Mutants of a 63-residue minibinder against an MD-2-related lipid-recognition protein

The target is the MD-2-related lipid-recognition domain-containing protein from Mesorhabditis, and the chain shown may be one domain of it.

Target sequence: MRLQILFSVFTLGYACDLTKEKNWPNGTFSAFHWWQCGGTTTYFSAKTLDLKGQSAYPIHLTEPLIVETEWETKAEFSKGTIATITLWSYGGVLGCQWSEVPTLGLLSRLDACSHGVPCPIPSGKQITRITLDFSNFGSVIRLLKDNTPYQLQYELKDESTGESSCMLSQARAFTK

Starting minibinder, the first reference: QKFLSLEEFAKKMLERYKEEKKAKAAGKPYNFKEATKDLLGPKPDPKKLVKYAEAFYKLLEKQ

Predicted complex (target, then binder):
Amino acid sequence: MRLQILFSVFTLGYACDLTKEKNWPNGTFSAFHWWQCGGTTTYFSAKTLDLKGQSAYPIHLTEPLIVETEWETKAEFSKGTIATITLWSYGGVLGCQWSEVPTLGLLSRLDACSHGVPCPIPSGKQITRITLDFSNFGSVIRLLKDNTPYQLQYELKDESTGESSCMLSQARAFTK
Amino acid sequence: QKFLSLEEFAKKMLERYKEEKKAKAAGKPYNFKEATKDLLGPKPDPKKLVKYAEAFYKLLEKQ
């Protein structure tokens, strides 16, 4: 119980109370939220699947995650495609805010074709399943807050064809 | 080529993380990647780099 009267109203950004669904960003308590952040590829839909190919939410960052997307590529994503993942966590002592999770380069410029992208991806409109595998970061994942919102930026770049994609997403995730 | 111990790395990373928080609270820019890029010595293989990350997050968890 908070006994602070007038001054608690003026301490904006104090605690982030994620026991209340309304404090979760963009409906992420109940559903996957995504949007396009750039690139030449156009996204039309995205959903999260478990390893059996069934719809799955909330997600588990300690396991491989399948994102099925309907998208249109203007050029091929070839065997030289690079994947870069950026993560943010939500919460903190200064209120509900996004904070980048420093990954120390472990999730930057990965060989996409050996990290869950079914290369080659031809040009055109298609449905593709991309597996996000955090095994190289898995022990750090277990040290992150459990059952909270996470934001993920997933970037693909093929320097040889010029194709690129950028999706931002937010989801309720388990890290334990 | 500076080789920090896991403890020294974690403490310095925490200092930079706190500096970023203070800058954000003051409405000032802070480039965390630039402020921390020289804390890693010769880049070790991914397994060793994960140990550095673990040490930082374990220390951060205690805050």
């Amino acid at each position: 119980m908070r006994l602070q009267i007038l001054f608690s109203v003026f301490t904006l950004g104090y605690a982030c109370d994620l026991t209340k669904e309304k404090n979760w960003p963009n409906g992420t308590f109940s559903a996957f939220h995504w949007w396009q952040c750039g690139g030449t590829t156009t996204y039309f839909s995205a959903k999260t699947l478990d390893l059996k190919g069934q719809s799955a939410y909330p997600i588990h960052l300690t396991e491989p995650l399948i994102v099925e997307t309907e998208w249109e590529t203007k050029a091929e994503f070839s065997k030289g495609t690079i994947a870069t993942i950026t993560l943010w966590s939500y919460g903190g002592v200064l209120g509900c805010q996004w904070s980048e999770v420093p990954t120390l380069g472990l999730l930057s410029r990965l060989d996409a074709c050996s990290h869950g992208v079914p290369c080659p991806i031809p040009s055109g409109k298609q449905i593709t399943r991309i597996t996000l595998d955090f095994s190289n970061f898995g022990s750090v994942i277990r040290l992150l807050k459990d059952n909270t919102p996470y934001q993920l930026q997933y970037e693909l770049k093929d320097e040889s064809t010029g194709e690129s994609s950028c999706m931002l997403s937010q989801a309720r995730a388990f890290t334990k | 080529q500076k080789f920090l111990s896991l403890e020294e790395f974690a403490k310095k990373m925490l200092e930079r993380y706190k500096e970023e928080k203070k800058a954000k609270a003051a409405g000032k820019p802070y480039n965390f990647k630039e402020a921390t890029k020289d804390l890693l010595g010769p880049k070790p293989d991914p397994k060793k780099l994960v140990k550095y990350a673990e040490a930082f997050y374990k220390l951060l968890e205690k805050q």

Every structure described here is a model, and whether a mutant ranked better or worse is likewise a computed prediction that no experiment has tested.

The first mutant was L49E, in the binder's helix 3, and it ranked worse than the reference. Leu49 had been lying against two leucines in the target's loops, Leu104 and Leu106. With Glu49 the model gave no dependable placement, so its new contacts cannot be read. A likely reason is that a negative charge is poorly suited to a site lined by leucine side chains. The starting design remained the reference.

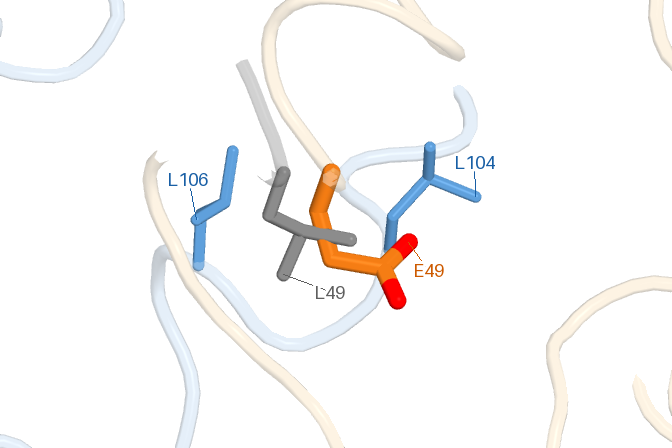
L49E in close-up, with the old side chain gray, the new one orange, and the target's Leu104 and Leu106 blue. Dashes in these pictures mark polar contacts in a single prediction; the text counts only contacts that most of the models share.

P46Y, near the start of helix 3, ranked about the same as the reference. Pro46 had made only marginal contact with the target's Leu106. Tyr46 rested against Leu106 and Asn136 and formed an H-bond to the backbone of Asn136. The added contacts brought no predicted gain, and nothing in them explains why. The starting design stayed in place.

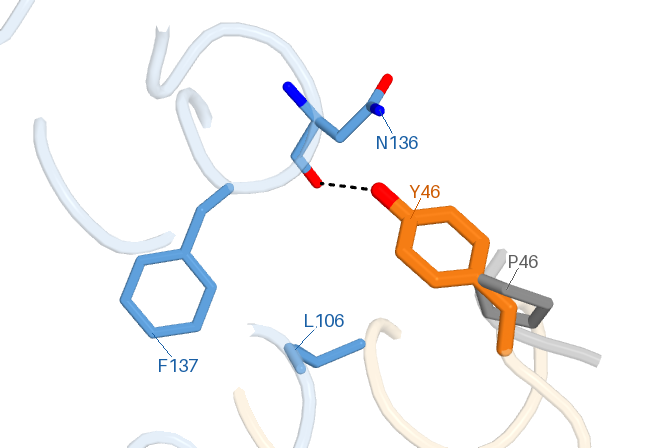
P46Y in close-up, with the target's Leu106, Asn136 and Phe137.

In helix 1, F9L left the ranking essentially unchanged. Phe9 had touched the target's Leu104, whereas the smaller Leu9 held no lasting contact. Elsewhere, the binder's Glu54 no longer lay against the target's Leu143, and the binder's Glu20 came close to the target's Glu100, a pairing of like charges. Since these losses cost nothing in the ranking, Phe9 probably contributed little. The reference did not change.

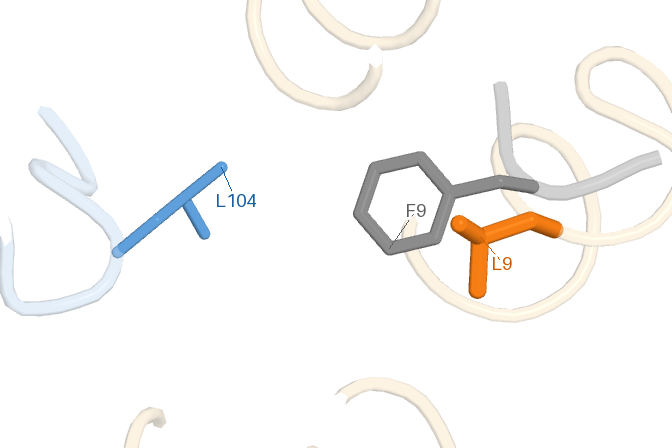
F9L in close-up, with the target's Leu104.

A53T, in the middle of helix 3, ranked worse. Ala53 had sat against the target's Leu104, and the model could not place the threonine variant reliably. Threonine is both larger and more polar than alanine, so either the extra bulk or the hydroxyl may have been unwelcome beside a leucine. The starting design was kept.

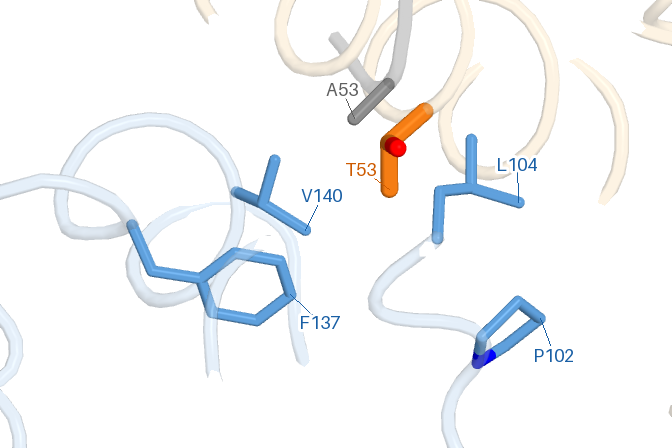
A53T in close-up, with the target's Pro102, Leu104, Phe137 and Val140.

The double mutant K33R/Y57H, with one mutation in helix 2 and one in helix 3, came out worse than the reference. Lys33 had no lasting contact with the target, and arginine keeps its positive charge. Tyr57 had touched Val101, Pro102, Val140, Leu143 and Leu144 of the target, with an H-bond to the backbone of Pro102. Neither new residue was placed with confidence. Histidine is smaller and more polar than tyrosine, which makes Y57H the likelier cause, but the two mutations were not separated. Neither was carried forward.

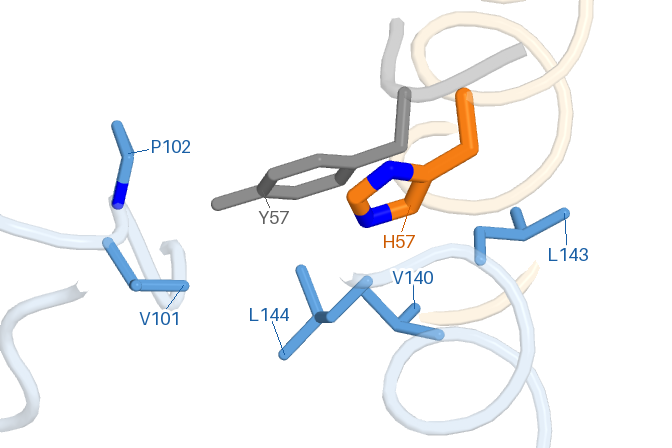
Y57H, from the double mutant, laid onto the earlier design's pose, with the target's Val101, Pro102, Val140, Leu143 and Leu144.

F56V, also in helix 3, ranked level with the reference. Phe56 had been in contact with the target's Pro102, and the smaller Val56 still was, although the whole pose shifted. The binder's Tyr57 lost its H-bond to the backbone of Pro102, and Glu20 again drew near the target's Glu100. Valine is also nonpolar, which may be why it could stand in here. The starting design remained the reference.

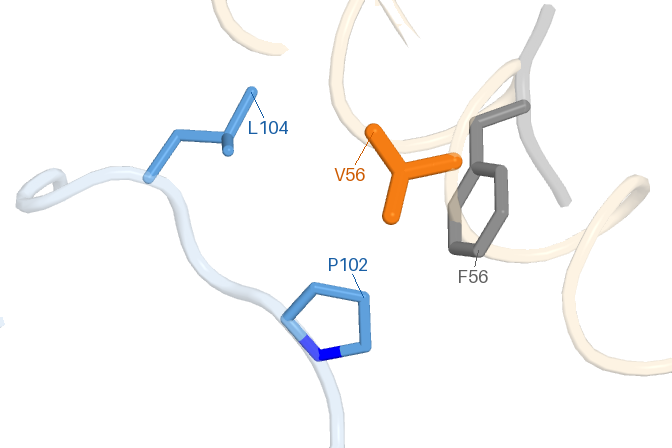
F56V in close-up, with the target's Pro102 and Leu104.

K24R, in helix 1, made no real difference to the ranking. Lys24 had formed an H-bond to the backbone of the target's Trp98; Arg24 lost it and only grazed Gln97. Tyr57's H-bond to the backbone of Pro102 also disappeared, while the binder's Lys33 gained a salt bridge with the target's Glu100. That new charge pair may have offset the losses. The reference stood.

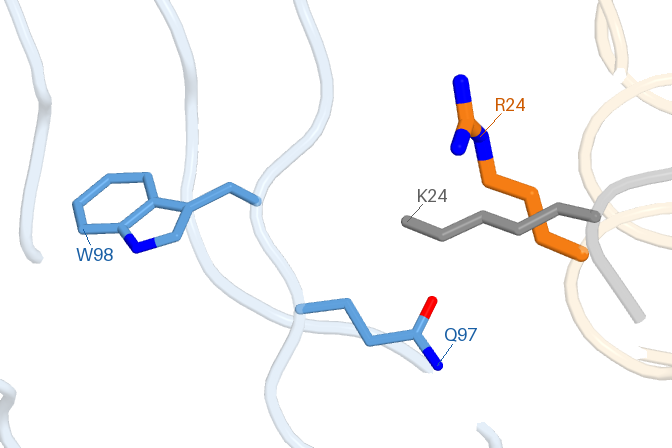
K24R in close-up, with the target's Gln97 and Trp98.

K21F/E54D, which paired a mutation in helix 1 with one in helix 3, ranked better and became the new reference. Lys21 had made an H-bond to the target's Ser99; Phe21 instead lay against Val93 and Leu94, in a loop of the target. At position 54, the H-bond to Ser139 survived, contact with Leu143 was lost, and Asp54 formed a salt bridge with the target's Arg142. The pose shifted too: the binder's Lys24 picked up an H-bond to Ser99, and Phe56 and Tyr57 both reached Leu104. An aromatic ring plausibly suits the nonpolar Val93 and Leu94 better than a charged lysine would, but this mutant alone could not divide the credit.

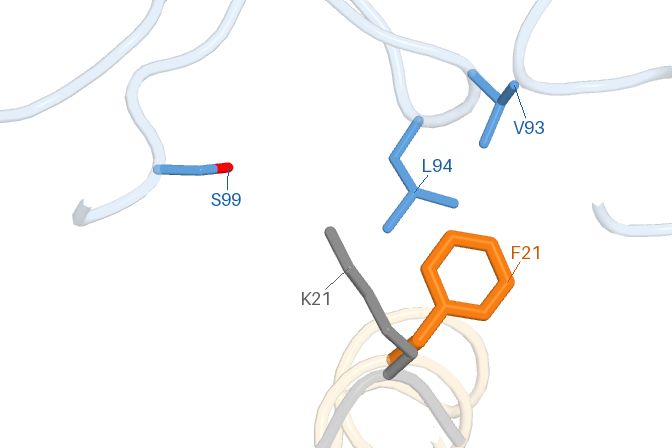
K21F, from the double mutant, in close-up, with the target's Val93, Leu94 and Ser99.

P46Y was then made again, this time on the new reference, and it ranked better. Pro46 had no lasting contact in this pose. Tyr46 lay against the target's Leu106 and formed an H-bond to that residue's backbone, and the binder's Leu49 gained contact with Gly105. Tyrosine can offer a ring to a leucine and a hydroxyl to a backbone at once, which may be why it helped. The same mutation had made no difference in the starting design, so its value appears to depend on the pose around it. P46Y was carried forward.

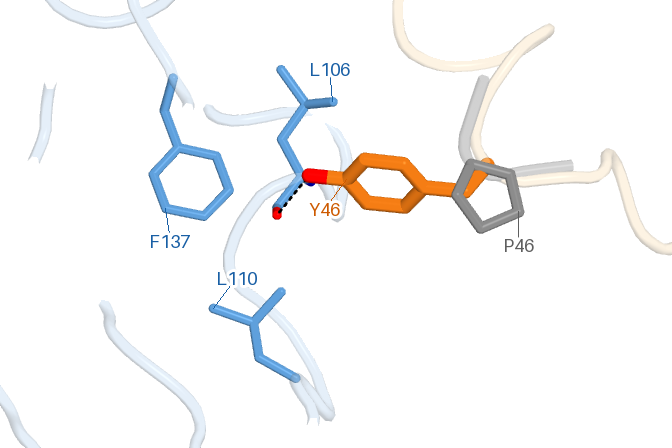
P46Y on the later reference, in close-up, with the target's Leu106, Leu110 and Phe137.

K43I, in the loop before helix 3, ranked far better and became the reference. Neither Lys43 nor Ile43 had a lasting contact with the target. The changes were elsewhere: the binder's Lys24 now also lay against the target's Leu94, and Leu40 against Leu104. The contacts do not explain so large a gain; an indirect effect through the binder's own fold is possible, but the model does not establish it.

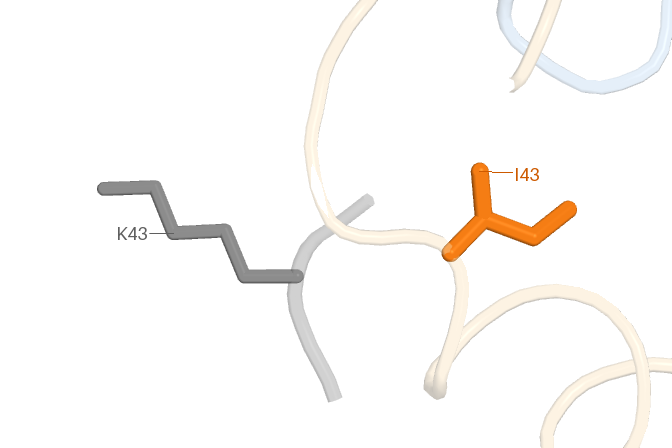
K43I, with the old binder laid onto the new pose; no target residue is close enough to be drawn.

A25L/K58L, in helices 1 and 3, ranked far worse. Ala25 had been touching the target's Leu94. Lys58 had lain along the target's Arg142 despite their like charges. Neither leucine was placed reliably. Leucine is much bulkier than alanine, so crowding near Leu94 is one possible reason, but the mutations were not tested apart. The reference with Ile43 was kept.

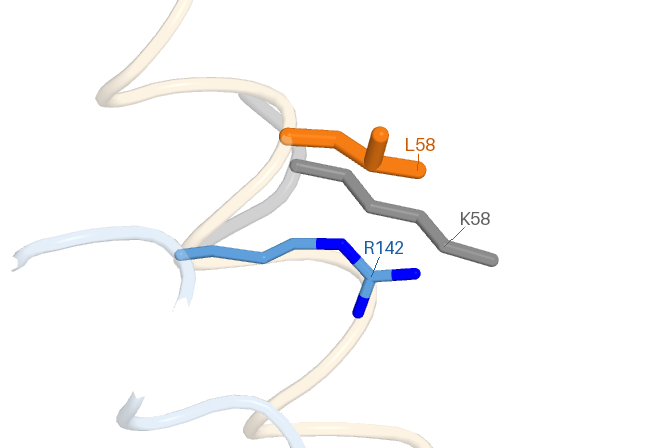
K58L, from the double mutant, laid onto the earlier design's pose, with the target's Arg142.

F56Y was also far worse than the reference. Phe56 had touched the target's Pro102 and Leu104; Tyr56 kept Pro102 but lost Leu104. The pose shifted, Ala25 came away from Leu94, and Tyr57 lost an H-bond to the backbone of Thr103. Tyrosine differs from phenylalanine by one hydroxyl, so that added polar group was probably unwelcome here, which agrees with nonpolar valine having been tolerated in the starting design. The mutation was not kept.

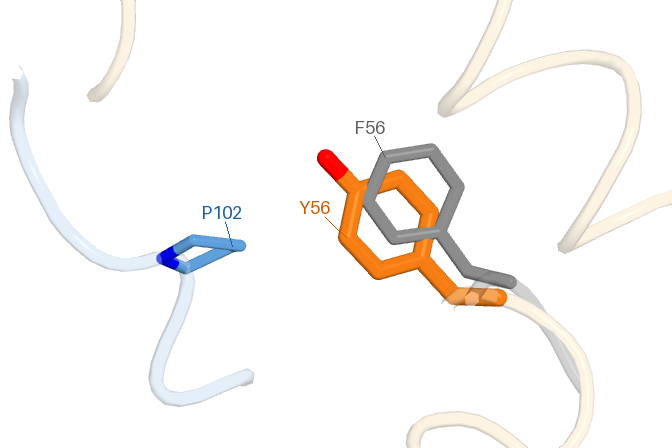
F56Y, with the old binder laid onto the new pose, and the target's Pro102.

A25K/G41Y, joining helix 1 and the end of helix 2, ranked far worse. Ala25 had been against the target's Leu94, while Gly41 had no lasting contact. The model placed neither replacement with confidence. A long, charged lysine seems a poor substitute for a small alanine beside a leucine, though G41Y may share the blame or carry all of it. The reference was unchanged.

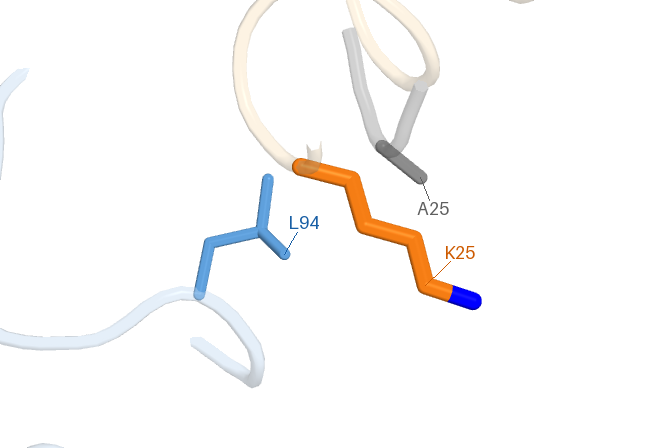
A25K, from the double mutant, in close-up, with the target's Leu94.

L40Y, in helix 2, fell far below the reference. Leu40 had rested against the target's Leu104, but Tyr40 scarcely met it. The binder's Ala53 gained contact with Leu104, yet Lys24 lost its H-bond to the backbone of Trp98, Ala25 its contact with Leu94, and Tyr57 its H-bond to the backbone of Thr103. The larger, more polar tyrosine probably did not fit where leucine had. Leu40 was retained.

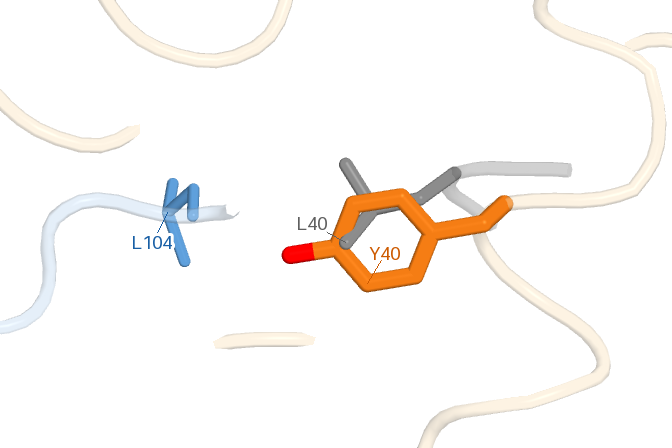
L40Y in close-up, with the target's Leu104.

F56W/E61Q, both in helix 3, ranked far worse. Phe56 had touched Pro102 and Leu104, and Glu61 had formed a salt bridge with the target's Arg142. Neither replacement had a trustworthy position in the model. Tryptophan is larger than phenylalanine, and glutamine lacks the charge needed for a salt bridge; either change could have done the harm. The reference held.

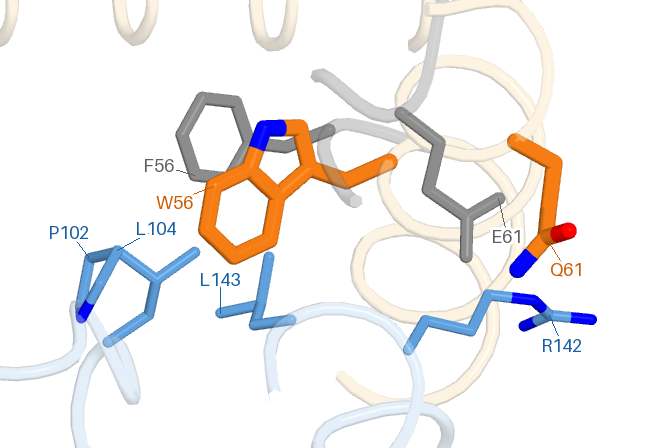
F56W/E61Q laid onto the earlier design's pose, with the target's Pro102, Leu104, Arg142 and Leu143.

D54E, which restored the starting residue in helix 3, ranked about the same as the reference. Asp54 and Glu54 both made an H-bond to the target's Ser139 and a salt bridge with Arg142. The two share a negative charge, which is probably what matters here. This also suggests that K21F did most of the work in the earlier double mutant, although the test was made in a later design. Asp54 stayed.

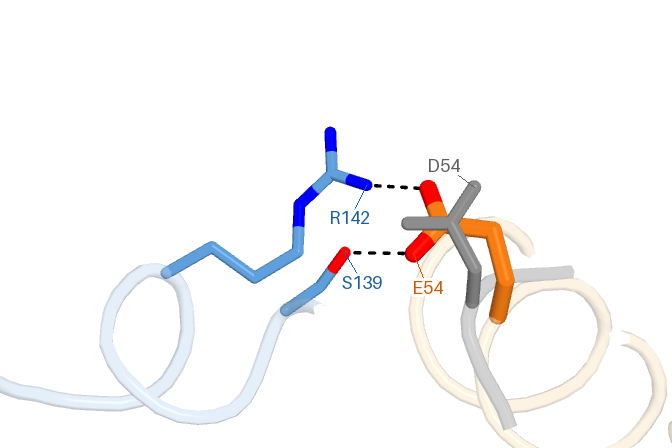
D54E in close-up, with the target's Ser139 and Arg142.

E61V, near the end of helix 3, ranked far worse. Glu61 had lain against the target's Arg142 and formed a salt bridge with it; Val61 could not be placed dependably. Valine carries no charge to pair with arginine, the likeliest reason for the drop. The mutation was not carried forward.

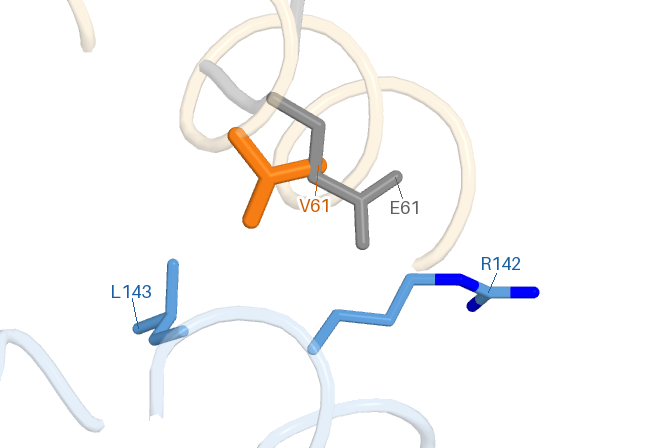
E61V laid onto the earlier design's pose, with the target's Arg142 and Leu143.

The overall best was therefore the design with K21F, E54D, P46Y and K43I, predicted to rank far better than the starting minibinder.

Best design: QKFLSLEEFAKKMLERYKEEFKAKAAGKPYNFKEATKDLLGPIPDYKKLVKYADAFYKLLEKQ

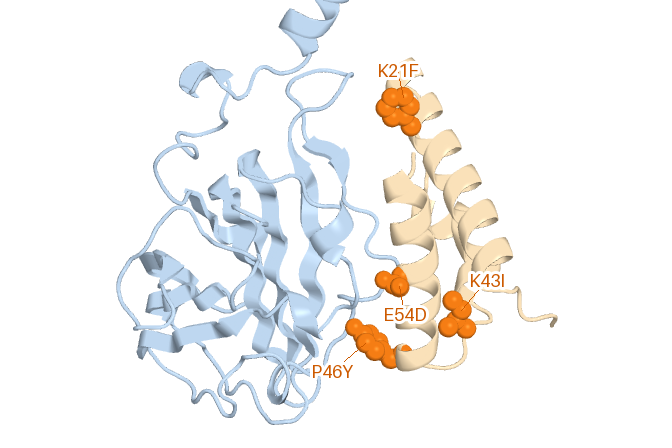
The whole final complex, with the target pale blue, the binder pale orange, and the side chains that differ from the start as orange spheres.

The predictions favor a binder that covers the target's leucine-rich loops with nonpolar side chains and meets Arg142 with negative charge. Helix 3 carries much of this interface. Position 49 favors leucine against Gly105 and Leu106, and a charge there is best avoided. Position 53 favors a small alanine. Position 56 favors phenylalanine: tyrosine ranked far worse, valine was tolerated only in the starting design, and tryptophan was tried only alongside E61Q. Tyr57 has the widest set of contacts and is worth keeping, though its one replacement came with a second mutation. Tyr46 helps once the surrounding pose suits it.

Around Arg142, position 61 calls for glutamate, while position 54 accepts either aspartate or glutamate. In helix 2, Leu40 should stay leucine. In helix 1, phenylalanine at position 21 suits Val93 and Leu94, and Ala25 is best left small, with the caution that both of its replacements were tested in pairs. Lys24 links to Trp98 and Ser99 in the final model, but arginine did equally well in the starting design. Ile43 is worth keeping for its large predicted gain, even though it does not touch the target and its benefit remains unexplained.